# Side-chain replacements in a nanobody against a PTS system IIAB component

The target is the PTS system IIAB component from Lacticaseibacillus paracasei.

Target sequence: MAIIIVGHGNMPDAAKFSIKMITGLEENIFAVSLTPDQGNEDLQRQLDEILTQNTETTRWLIFTDLLGGSPNNLVTTHMFQKSGVQIISGFNLPMLLSAVLNPNQSSDQLLKECKRGIKDVIKKLRTVDTDEE

Starting nanobody (both chains are numbered sequentially): QVQLQESGGGLVQAGGSLRLSCAASRSDINIYAMNWYRQPPGMQRELVATIAGDDFTVYADSVKGRFTISRDRARNTVYLQMNSLKPEDTGVYYCNAFLQIRSTGTEDRYWGQGTQVTVSS

Predicted structure:
């Protein structure tokens, strides 16, 4: 089982770093970035390097930043036909943390778990709700 | 230097409960994340629970619904409440924290010494 984080700018590398900072985990977590001077050929080369260096890996969980963006479209085209592949767009840190602790969960479970970490913090604080009192 | 010390381990029968604690040796720290790892006999250490920031918690599938990680920010202590314990939960439990020492600004990851949990059938 391996994880690939794909997206624009340094977000994928920063996300990988944040996962390591929080959990200590870094094994089988890869980052593929599109930086200002890079295009689809650079993304494809990075992806191919990961795949050719990990031929024993049978399951890939892939996170992309923007549905319909060129990194997402390239990864989808390149990986669509392979068995054991899940691709989820719009990653955030809660989603990634859930995935590294429980990489075998379904896409529906993963999406549900990540939503728990997305809050309007000020609105939550202003809501005087005593249901738990 | 920061030392983390686990406590609350022991021998318990299957179906029982234990509460683990992990306390830091210093109060001048900012804890960014706390983790519980376990090492079953003859196996590799595995991450079982994470609490990040104030209350974002994540669990391994094998412990979801049975284990609860929590923290007492005022005491710089993290807890692992373990309910409905199974023999496969047997192992050495380690706490791990990523934290900053405020006086120096140094950030690093620290491990505890471990506490034995044994679940008999």
């Amino acid at each position: 089982m391996a994880i690939i984080i794909v997206g624009h700018g340094n977000m994928p590398d920063a996300a990988k770093f944040s996962i390591k900072m929080i959990t200590g985990l870094e094994e089988n977590i890869f980052a593929v970035s599109l930086t200002p001077d890079q295009g689809n050929e650079d993304l494809q080369r990075q992806l191919d390097e990961i795949l050719t260096q990990n031929t024993e890996t049978t399951r890939w969980l892939i996170f992309t930043d923007l549905l319909g963006g060129s990194p997402n479209n390239l990864v989808t085209t390149h990986m669509f036909q392979k068995s054991g592949v899940q691709i989820i767009s719009g990653f955030n840190l809660p989603m990634l943390l859930s995935a590294v602790l429980n990489p075998n969960q379904s896409s529906d479970q993963l999406l549900k778990e990540c939503k728990r970490g997305i809050k309007d913090v000020i609105k939550k604080l202003r809501t005087v709700d005593t249901d738990e009192e | 230097q920061v030392q983390l010390q686990e406590s609350g381990g022991g021998l318990v029968q299957a179906g029982g409960s234990l509460r683990l604690s992990c306390a830091a040796s210093r109060s001048d720290i900012n804890i960014y994340a706390m983790n519980w790892y376990r090492q079953p006999p003859g196996m590799q250490r595995e991450l079982v629970a994470t609490i990040a920031g104030d209350d974002f918690t994540v669990y391994a599938d094998s412990v979801k619904g049975r284990f609860t990680i929590s923290r007492d920010r005022a005491r710089n202590t993290v807890y692992l409440q373990m309910n409905s314990l199974k023999p496969e939960d047997t192992g050495v439990y380690y706490c791990n924290a990523f934290l900053q020492i405020r006086s120096t600004g140094t950030e690093d990851r620290y491990w505890g010494q471990g506490t034995q949990v044994t679940v008999s059938s």

All structures and binding effects described here are predicted by computation rather than measured in a laboratory.

## p.Ala33Leu + p.Thr57Leu

Binder Ala33, in CDR1, rests against target Ile22. Binder Thr57, in CDR2, hydrogen-bonds through its backbone to target Arg116. Do these replacements strengthen or weaken the modelled complex?

Prediction: They weaken it greatly, and the starting design remains the running best.

No reliable binding arrangement emerges. Leucine may disturb the close fit at Ile22 or shift the backbone at 57, but the effects cannot be separated.

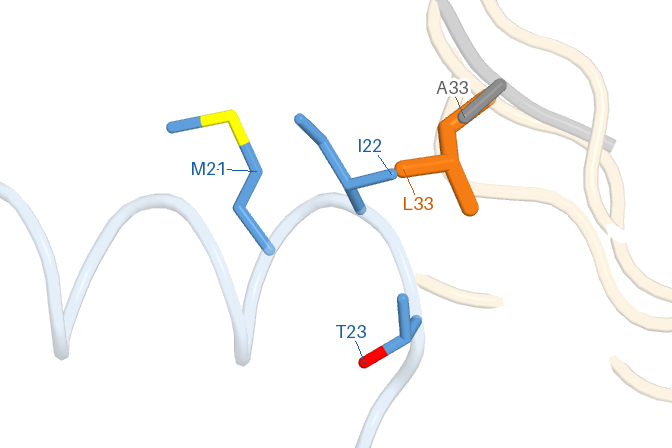
Binder p.Ala33Leu is overlaid on the earlier pose near target Met21, Ile22 and Thr23, with the old side chain gray, the new one orange and target residues blue. Each close-up shows one of several predicted models, with close polar atoms joined by dashes; the text goes by what most predictions agree on, which may be fewer bonds.

## p.Phe98Asp + p.Arg109Tyr

In the binder's CDR3, Phe98 contacts target Met21, while Arg109 hydrogen-bonds to the backbone of target Lys20 and Met21 and lies against Gly24. Is this variant predicted to bind better or worse than the running best?

Prediction: Much worse, so it is dropped.

The model cannot place the binder with confidence. Aspartate is a poor partner for methionine, and tyrosine probably cannot reproduce arginine's bonds to backbone carbonyls.

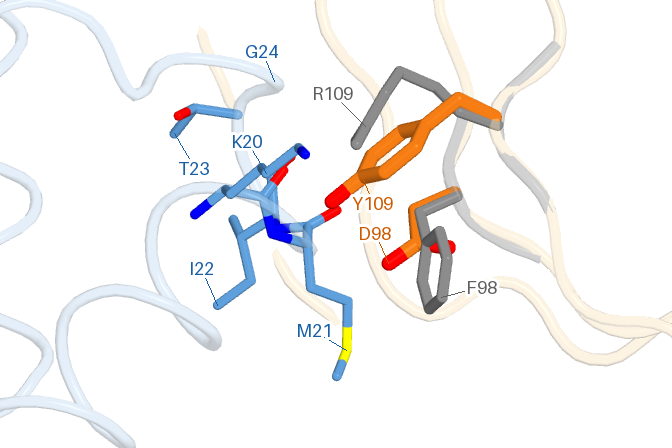
Binder p.Phe98Asp + p.Arg109Tyr is overlaid on the earlier pose beside target Lys20 through Gly24.

## p.Asn35Tyr + p.Val58Tyr

Binder Asn35 (CDR1) hydrogen-bonds to the backbone of target Ile22, and binder Val58 (CDR2) nestles against target Leu97, Ser98 and Leu101. Would two tyrosines make a better or a worse binder in the model?

Prediction: A far worse binder; neither replacement is kept.

The docking becomes uncertain. Both original side chains are compact and already engaged, so large rings may crowd the target helices.

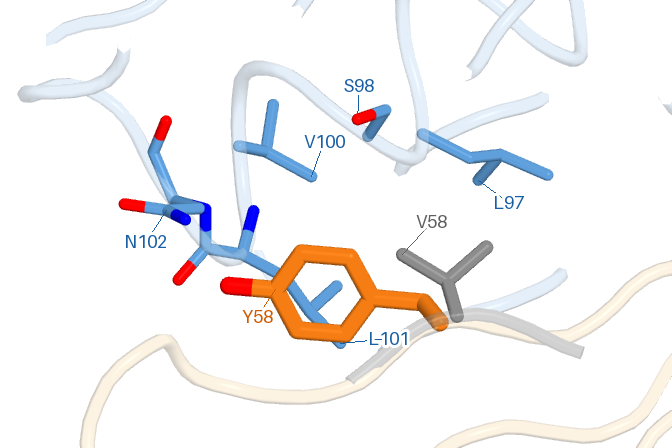
Binder p.Val58Tyr is overlaid on the earlier pose near target Leu97, Ser98, Val100, Leu101 and Asn102.

## p.Thr50Glu + p.Arg109Ile

Binder Thr50 (CDR2) only grazes target Ile22, Thr23 and Leu101, while binder Arg109 bonds to the target backbone at Lys20 and Met21. Does this pair render the binder less effective in the model?

Prediction: Yes, far less effective, and the running best stands.

No dependable pose is found. Isoleucine's side chain cannot donate hydrogen bonds, and glutamate brings charge to a largely nonpolar spot. Either could be responsible.

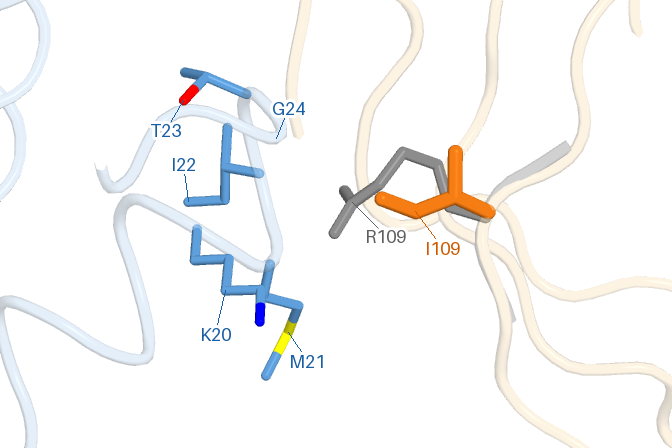
Binder p.Arg109Ile is overlaid on the earlier pose beside target Lys20 through Gly24.

## p.Phe56Leu + p.Thr57Tyr

Binder Phe56 (CDR2) lies against target Pro94, Leu97 and Gly117, next to the backbone bond from binder Thr57 to target Arg116. What is the net effect of these replacements on predicted binding?

Prediction: A large net loss, so the variant is set aside.

The complex has no trustworthy geometry. Leucine is hydrophobic but may not cover the surface as a flat ring does, and tyrosine could disturb the adjoining backbone.

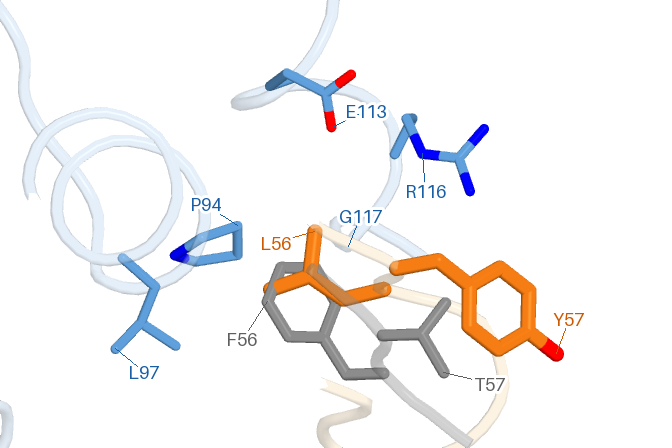
Binder p.Phe56Leu + p.Thr57Tyr is shown with target Pro94, Leu97, Glu113, Arg116 and Gly117.

## p.Asn30Arg + p.Tyr32Leu

Binder Asn30 and Tyr32 sit in CDR1, neither in lasting contact with the target. Does replacing them strengthen or weaken the modelled complex?

Prediction: It strengthens it, and this variant becomes the running best.

The new side chains also stay clear of the target. Elsewhere, binder Tyr59 and Asp61 gain backbone hydrogen bonds to target Asn102, while binder Asp55 loses its salt bridge to target Lys124. The binder may be settling slightly differently, an indirect effect that cannot be assigned to either replacement.

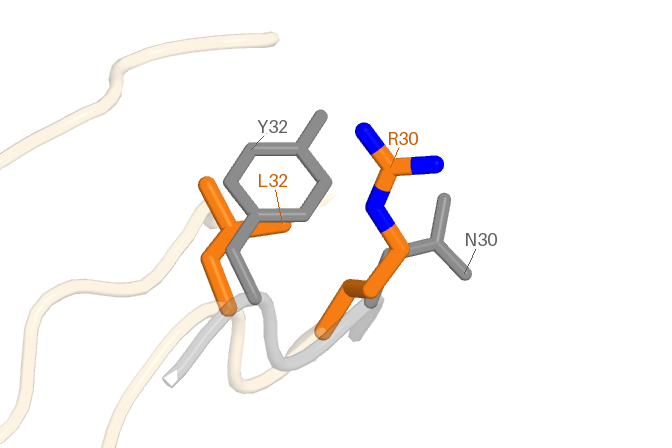
Binder p.Asn30Arg + p.Tyr32Leu is shown, with no target residue near enough to draw.

## p.Leu99Ala + p.Ile101Phe

Binder Leu99 and Ile101 belong to CDR3 and have no regular partner on the target. Is this variant expected to bind better or worse than the running best?

Prediction: Worse, and it is not carried forward.

Neither new residue engages the target, and binder Asp61 loses its backbone bond to target Asn102. Altered CDR3 packing might shift the binder, though the contacts do not establish this.

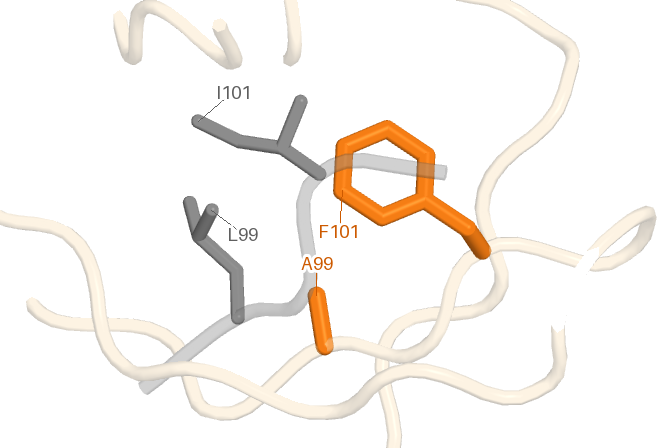
Binder p.Leu99Ala + p.Ile101Phe is shown, with no target residue close by.

## p.Phe56Ile + p.Tyr59Trp

In CDR2, binder Phe56 covers target Pro94, Leu97 and Gly117, and the backbone of binder Tyr59 bonds to target Asn102. Does this pair make a better or a worse predicted binder?

Prediction: A much worse binder, leaving the running best unchanged.

The binder finds no convincing position. As with leucine, an aliphatic side chain may be a poor substitute for the ring at 56, although tryptophan's bulk could also contribute.

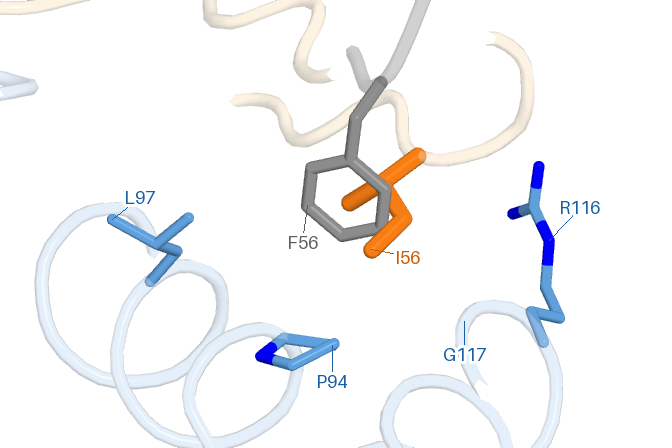
Binder p.Phe56Ile is shown with target Pro94, Leu97, Arg116 and Gly117.

## p.Met34Trp + p.Ile101Phe

Neither binder Met34 (CDR1) nor binder Ile101 (CDR3) touches the target consistently. Do aromatic rings here render the binder less effective in the model?

Prediction: Yes, far less effective, so the pair is rejected.

No reliable pose remains, which direct contacts cannot explain. Both variants carrying p.Ile101Phe fare poorly, but neither tests it alone.

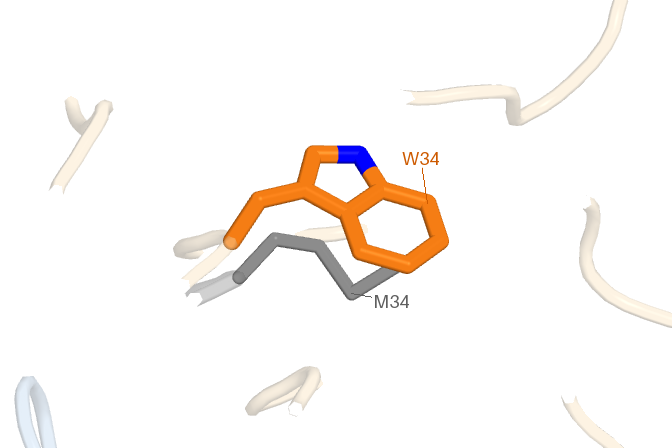
Binder p.Met34Trp is shown, with no target residue within drawing range.

## p.Thr50Ile + p.Asp55Val

Binder Thr50 brushes target Ile22, Thr23 and Leu101. Binder Asp55, also in CDR2, no longer has a stable target partner. What is the net effect of these replacements on predicted binding?

Prediction: Essentially no net effect, and the running best is retained.

Binder Ile50 now sits against target Leu101, while Val55 stays unengaged. The new hydrophobic contact may be worth little, or valine may offset it.

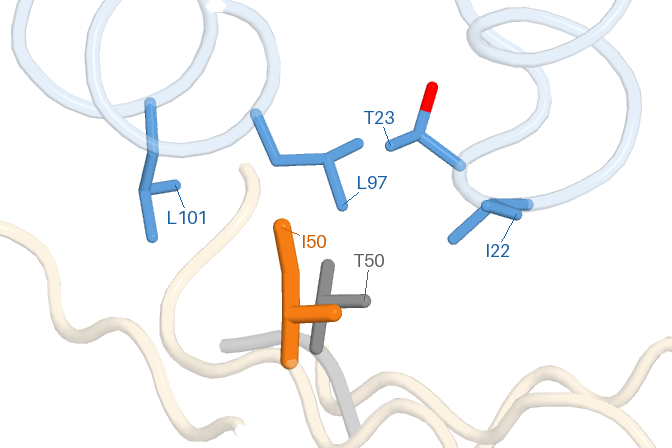
Binder p.Thr50Ile is shown with target Ile22, Thr23, Leu97 and Leu101.

## p.Thr50Ile + p.Glu107Ser

Binder Thr50, with its light touch on target Ile22, Thr23 and Leu101, is now replaced alongside binder Glu107, a CDR3 residue without lasting target contact. Does the pair strengthen or weaken the modelled complex?

Prediction: It strengthens it, and both replacements join the running best.

Binder Ile50 contacts target Thr23 and Leu101; Ser107 makes no stable contact. Isoleucine keeps threonine's branching while adding nonpolar surface, which plausibly suits this spot. Its previous pairing was neutral, however, so the partner replacement seems to matter.

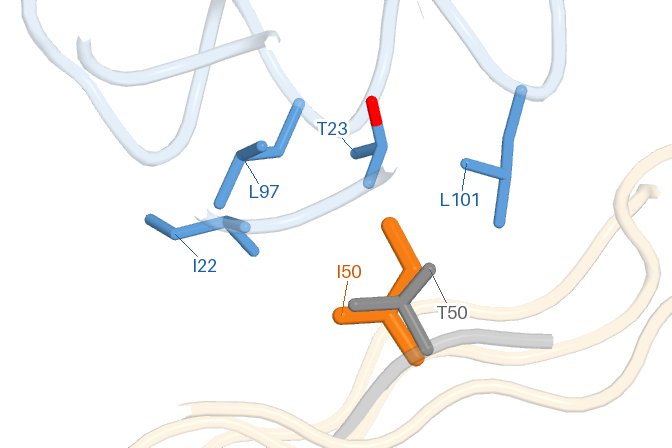
Binder p.Thr50Ile appears among target Ile22, Thr23, Leu97 and Leu101.

## p.Met34Trp + p.Asp54Gly

Binder Met34 (CDR1) and Asp54 (CDR2) both lack persistent target contacts. Is this variant predicted to bind better or worse than the running best?

Prediction: Better, and it becomes the new running best.

Neither new residue engages the target, and binder Ile50 loses touch with target Thr23, so contacts do not explain the gain. Glycine may ease the CDR2 turn. Tryptophan at 34 is evidently acceptable here, despite its earlier result with p.Ile101Phe.

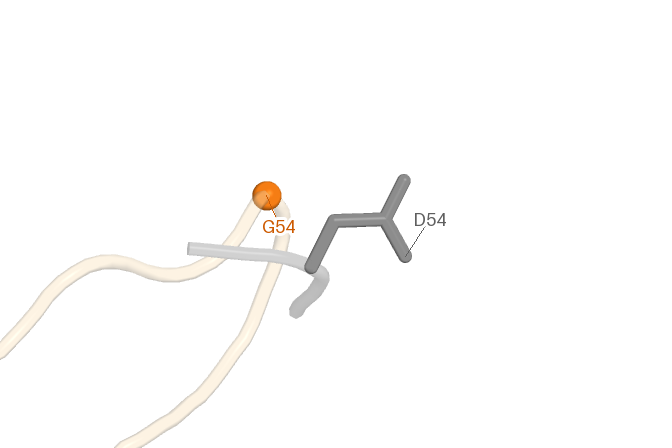
Binder p.Asp54Gly is shown, with no target residue near enough to include.

## p.Ala52Tyr + p.Phe98Tyr

Binder Ala52 (CDR2) just reaches target Ile22, and binder Phe98 leans on target Met21. Do these tyrosines make a better or a worse binder in the model?

Prediction: A far worse binder, and both are discarded.

Binder Tyr98 still meets target Met21, and Tyr52 reaches target Leu97. However, binder Phe56 loses target Pro94, and binder Val58 loses target Leu97. The ring at 52 may displace established contacts, though the added hydroxyl at 98 could share the blame.

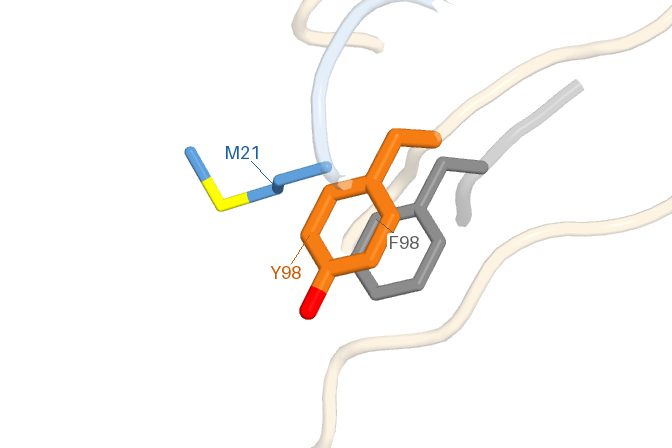
Binder p.Phe98Tyr is shown with target Met21.

## p.Ala52Pro + p.Arg109Leu

Binder Ala52 sits at the edge of target Ile22, while binder Arg109 bonds to the backbone of target Lys20 and Met21. Does this pair render the binder less effective in the model?

Prediction: Yes, much less effective, so the running best holds.

A credible complex is not obtained. Leucine cannot supply arginine's hydrogen bonds, and proline may distort CDR2.

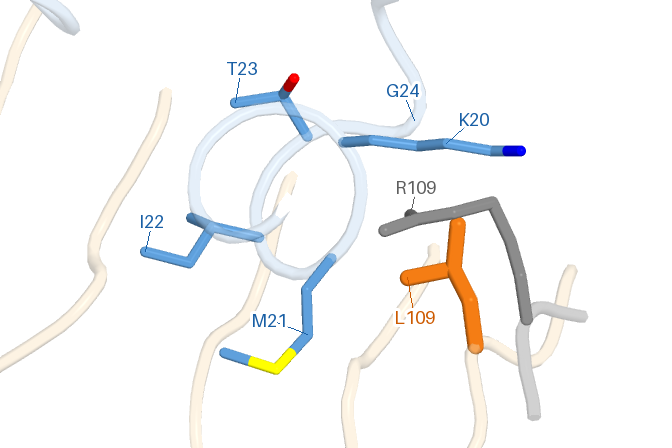
Binder p.Arg109Leu is shown with target Lys20 through Gly24.

## p.Phe56Met + p.Phe98Met

In the running best, binder Phe56 contacts target Pro94 and Arg116, and binder Phe98 contacts target Met21. What is the net effect of two methionines on predicted binding?

Prediction: A net loss, and the phenylalanines stay.

Binder Met98 maintains contact with target Met21, but Met56 merely skims target Leu97. This suggests that a flexible chain fills site 56 less well than a rigid ring, without excluding a cost at 98.

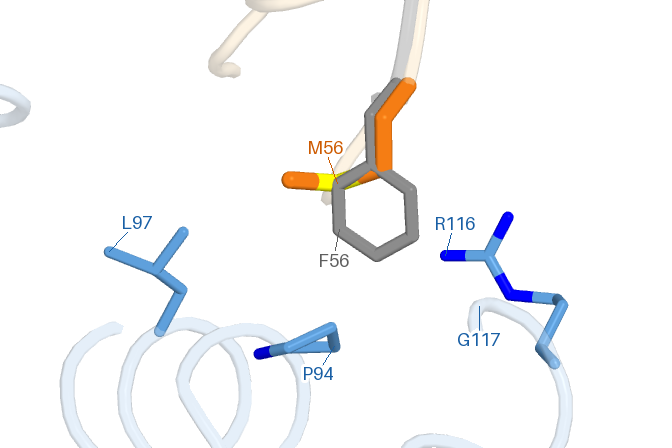
Binder p.Phe56Met is shown with target Pro94, Leu97, Arg116 and Gly117.

## p.Ala33Trp + p.Phe56Tyr

Binder Ala33 touches target Ile22, and binder Phe56 rests on target Pro94 and Arg116. Do these replacements strengthen or weaken the modelled complex?

Prediction: They weaken it sharply and are not adopted.

Binder Trp33 contacts target Met21 and Ile22, and Tyr56 contacts target Pro94 and Gly117. Binder Arg109 gains a bond to the target's Ile22 backbone, while binder Val58 loses target Ser98. Extra bulk may shift the fit unfavorably despite the added contacts.

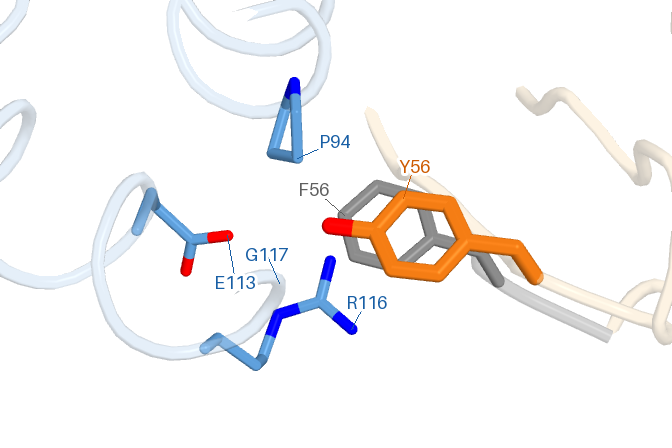
Binder p.Phe56Tyr is shown with target Pro94, Glu113, Arg116 and Gly117.

## p.Asn35Asp + p.Arg109Ser

Both binder residues hydrogen-bond to the target backbone, Asn35 at Ile22 and Arg109 at Lys20 and Met21. Is this variant expected to bind better or worse than the running best?

Prediction: Far worse, so it goes no further.

The binder's placement becomes unreliable. Aspartate lacks asparagine's donor group, and serine is probably too short to stand in for arginine.

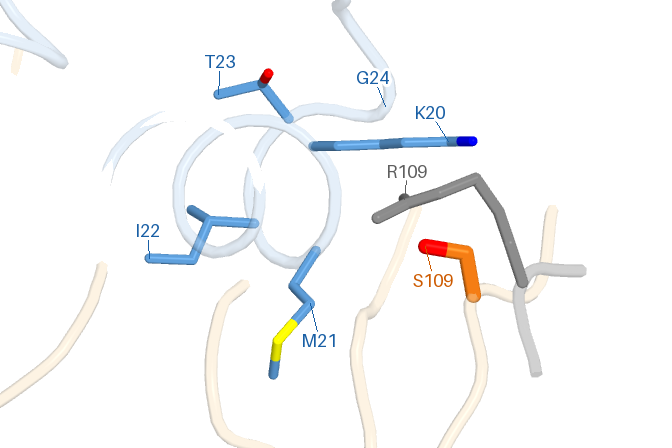
Binder p.Arg109Ser is shown with target Lys20 through Gly24.

## p.Ile50Gln + p.Arg109Tyr

Binder Ile50 presses on target Leu101, while binder Arg109 bonds to the backbone of target Lys20 and Met21 and adjoins Gly24. Does this pair make a better or a worse predicted binder?

Prediction: A much worse binder, and the running best is kept.

No well-defined complex results. Glutamine puts a polar group beside leucine, and tyrosine again probably fails to replace arginine's bonds.

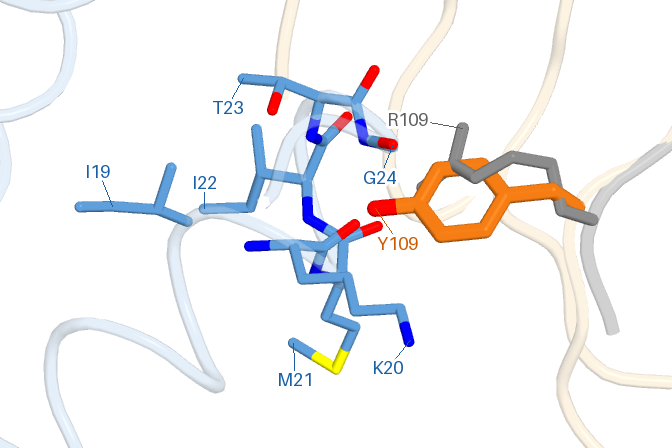
Binder p.Ile50Gln + p.Arg109Tyr is viewed at position 109, overlaid on the earlier pose beside target Ile19 through Gly24.

## The resulting design

The overall best carries p.Asn30Arg + p.Tyr32Leu + p.Met34Trp + p.Thr50Ile + p.Asp54Gly + p.Glu107Ser. It is predicted to bind far better than the start, with moderate confidence in its interface.

Final sequence: QVQLQESGGGLVQAGGSLRLSCAASRSDIRILAWNWYRQPPGMQRELVAIIAGGDFTVYADSVKGRFTISRDRARNTVYLQMNSLKPEDTGVYYCNAFLQIRSTGTSDRYWGQGTQVTVSS

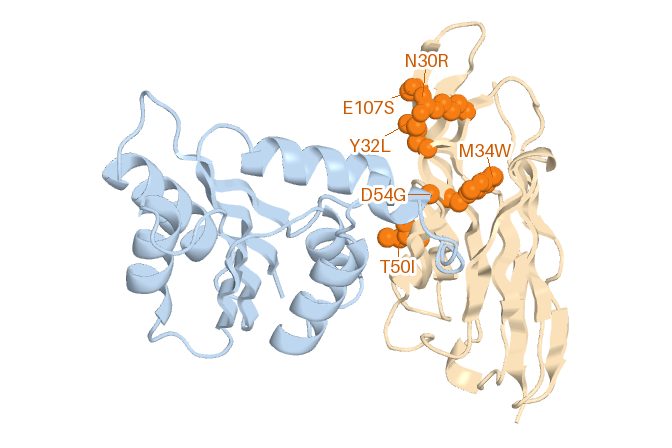
The final complex has the target in pale blue, the binder in pale orange and side chains that differ from the start as orange spheres.

## What this target wants from a binder

Along target Lys20 to Leu25, where a helix ends, the predictions favor hydrogen bonds to the backbone from binder Asn35, framework Tyr37 and Arg109. Every variant lacking Arg109 loses a reliable pose. Binder Ala33 and Phe98 add small and aromatic nonpolar contacts at target Ile22 and Met21, respectively.

Around target Pro94 to Leu101, the predictions favor fitted hydrophobic side chains: phenylalanine at binder 56, valine at 58, isoleucine at 50 and framework leucine at 47. Backbone bonds from binder Thr57 to target Arg116, and from binder Tyr59 and Asp61 to target Asn102, flank this patch.

The predictions disfavor extra bulk at binder 33, 35, 52 and 58, glutamate or glutamine at 50, phenylalanine at 101, and replacing Phe56, Phe98 or Arg109. Because replacements come in pairs, each preference is an inference. Overall, the modelled gains come from preserving the main contacts and adjusting residues around them, mostly ones that do not touch the target.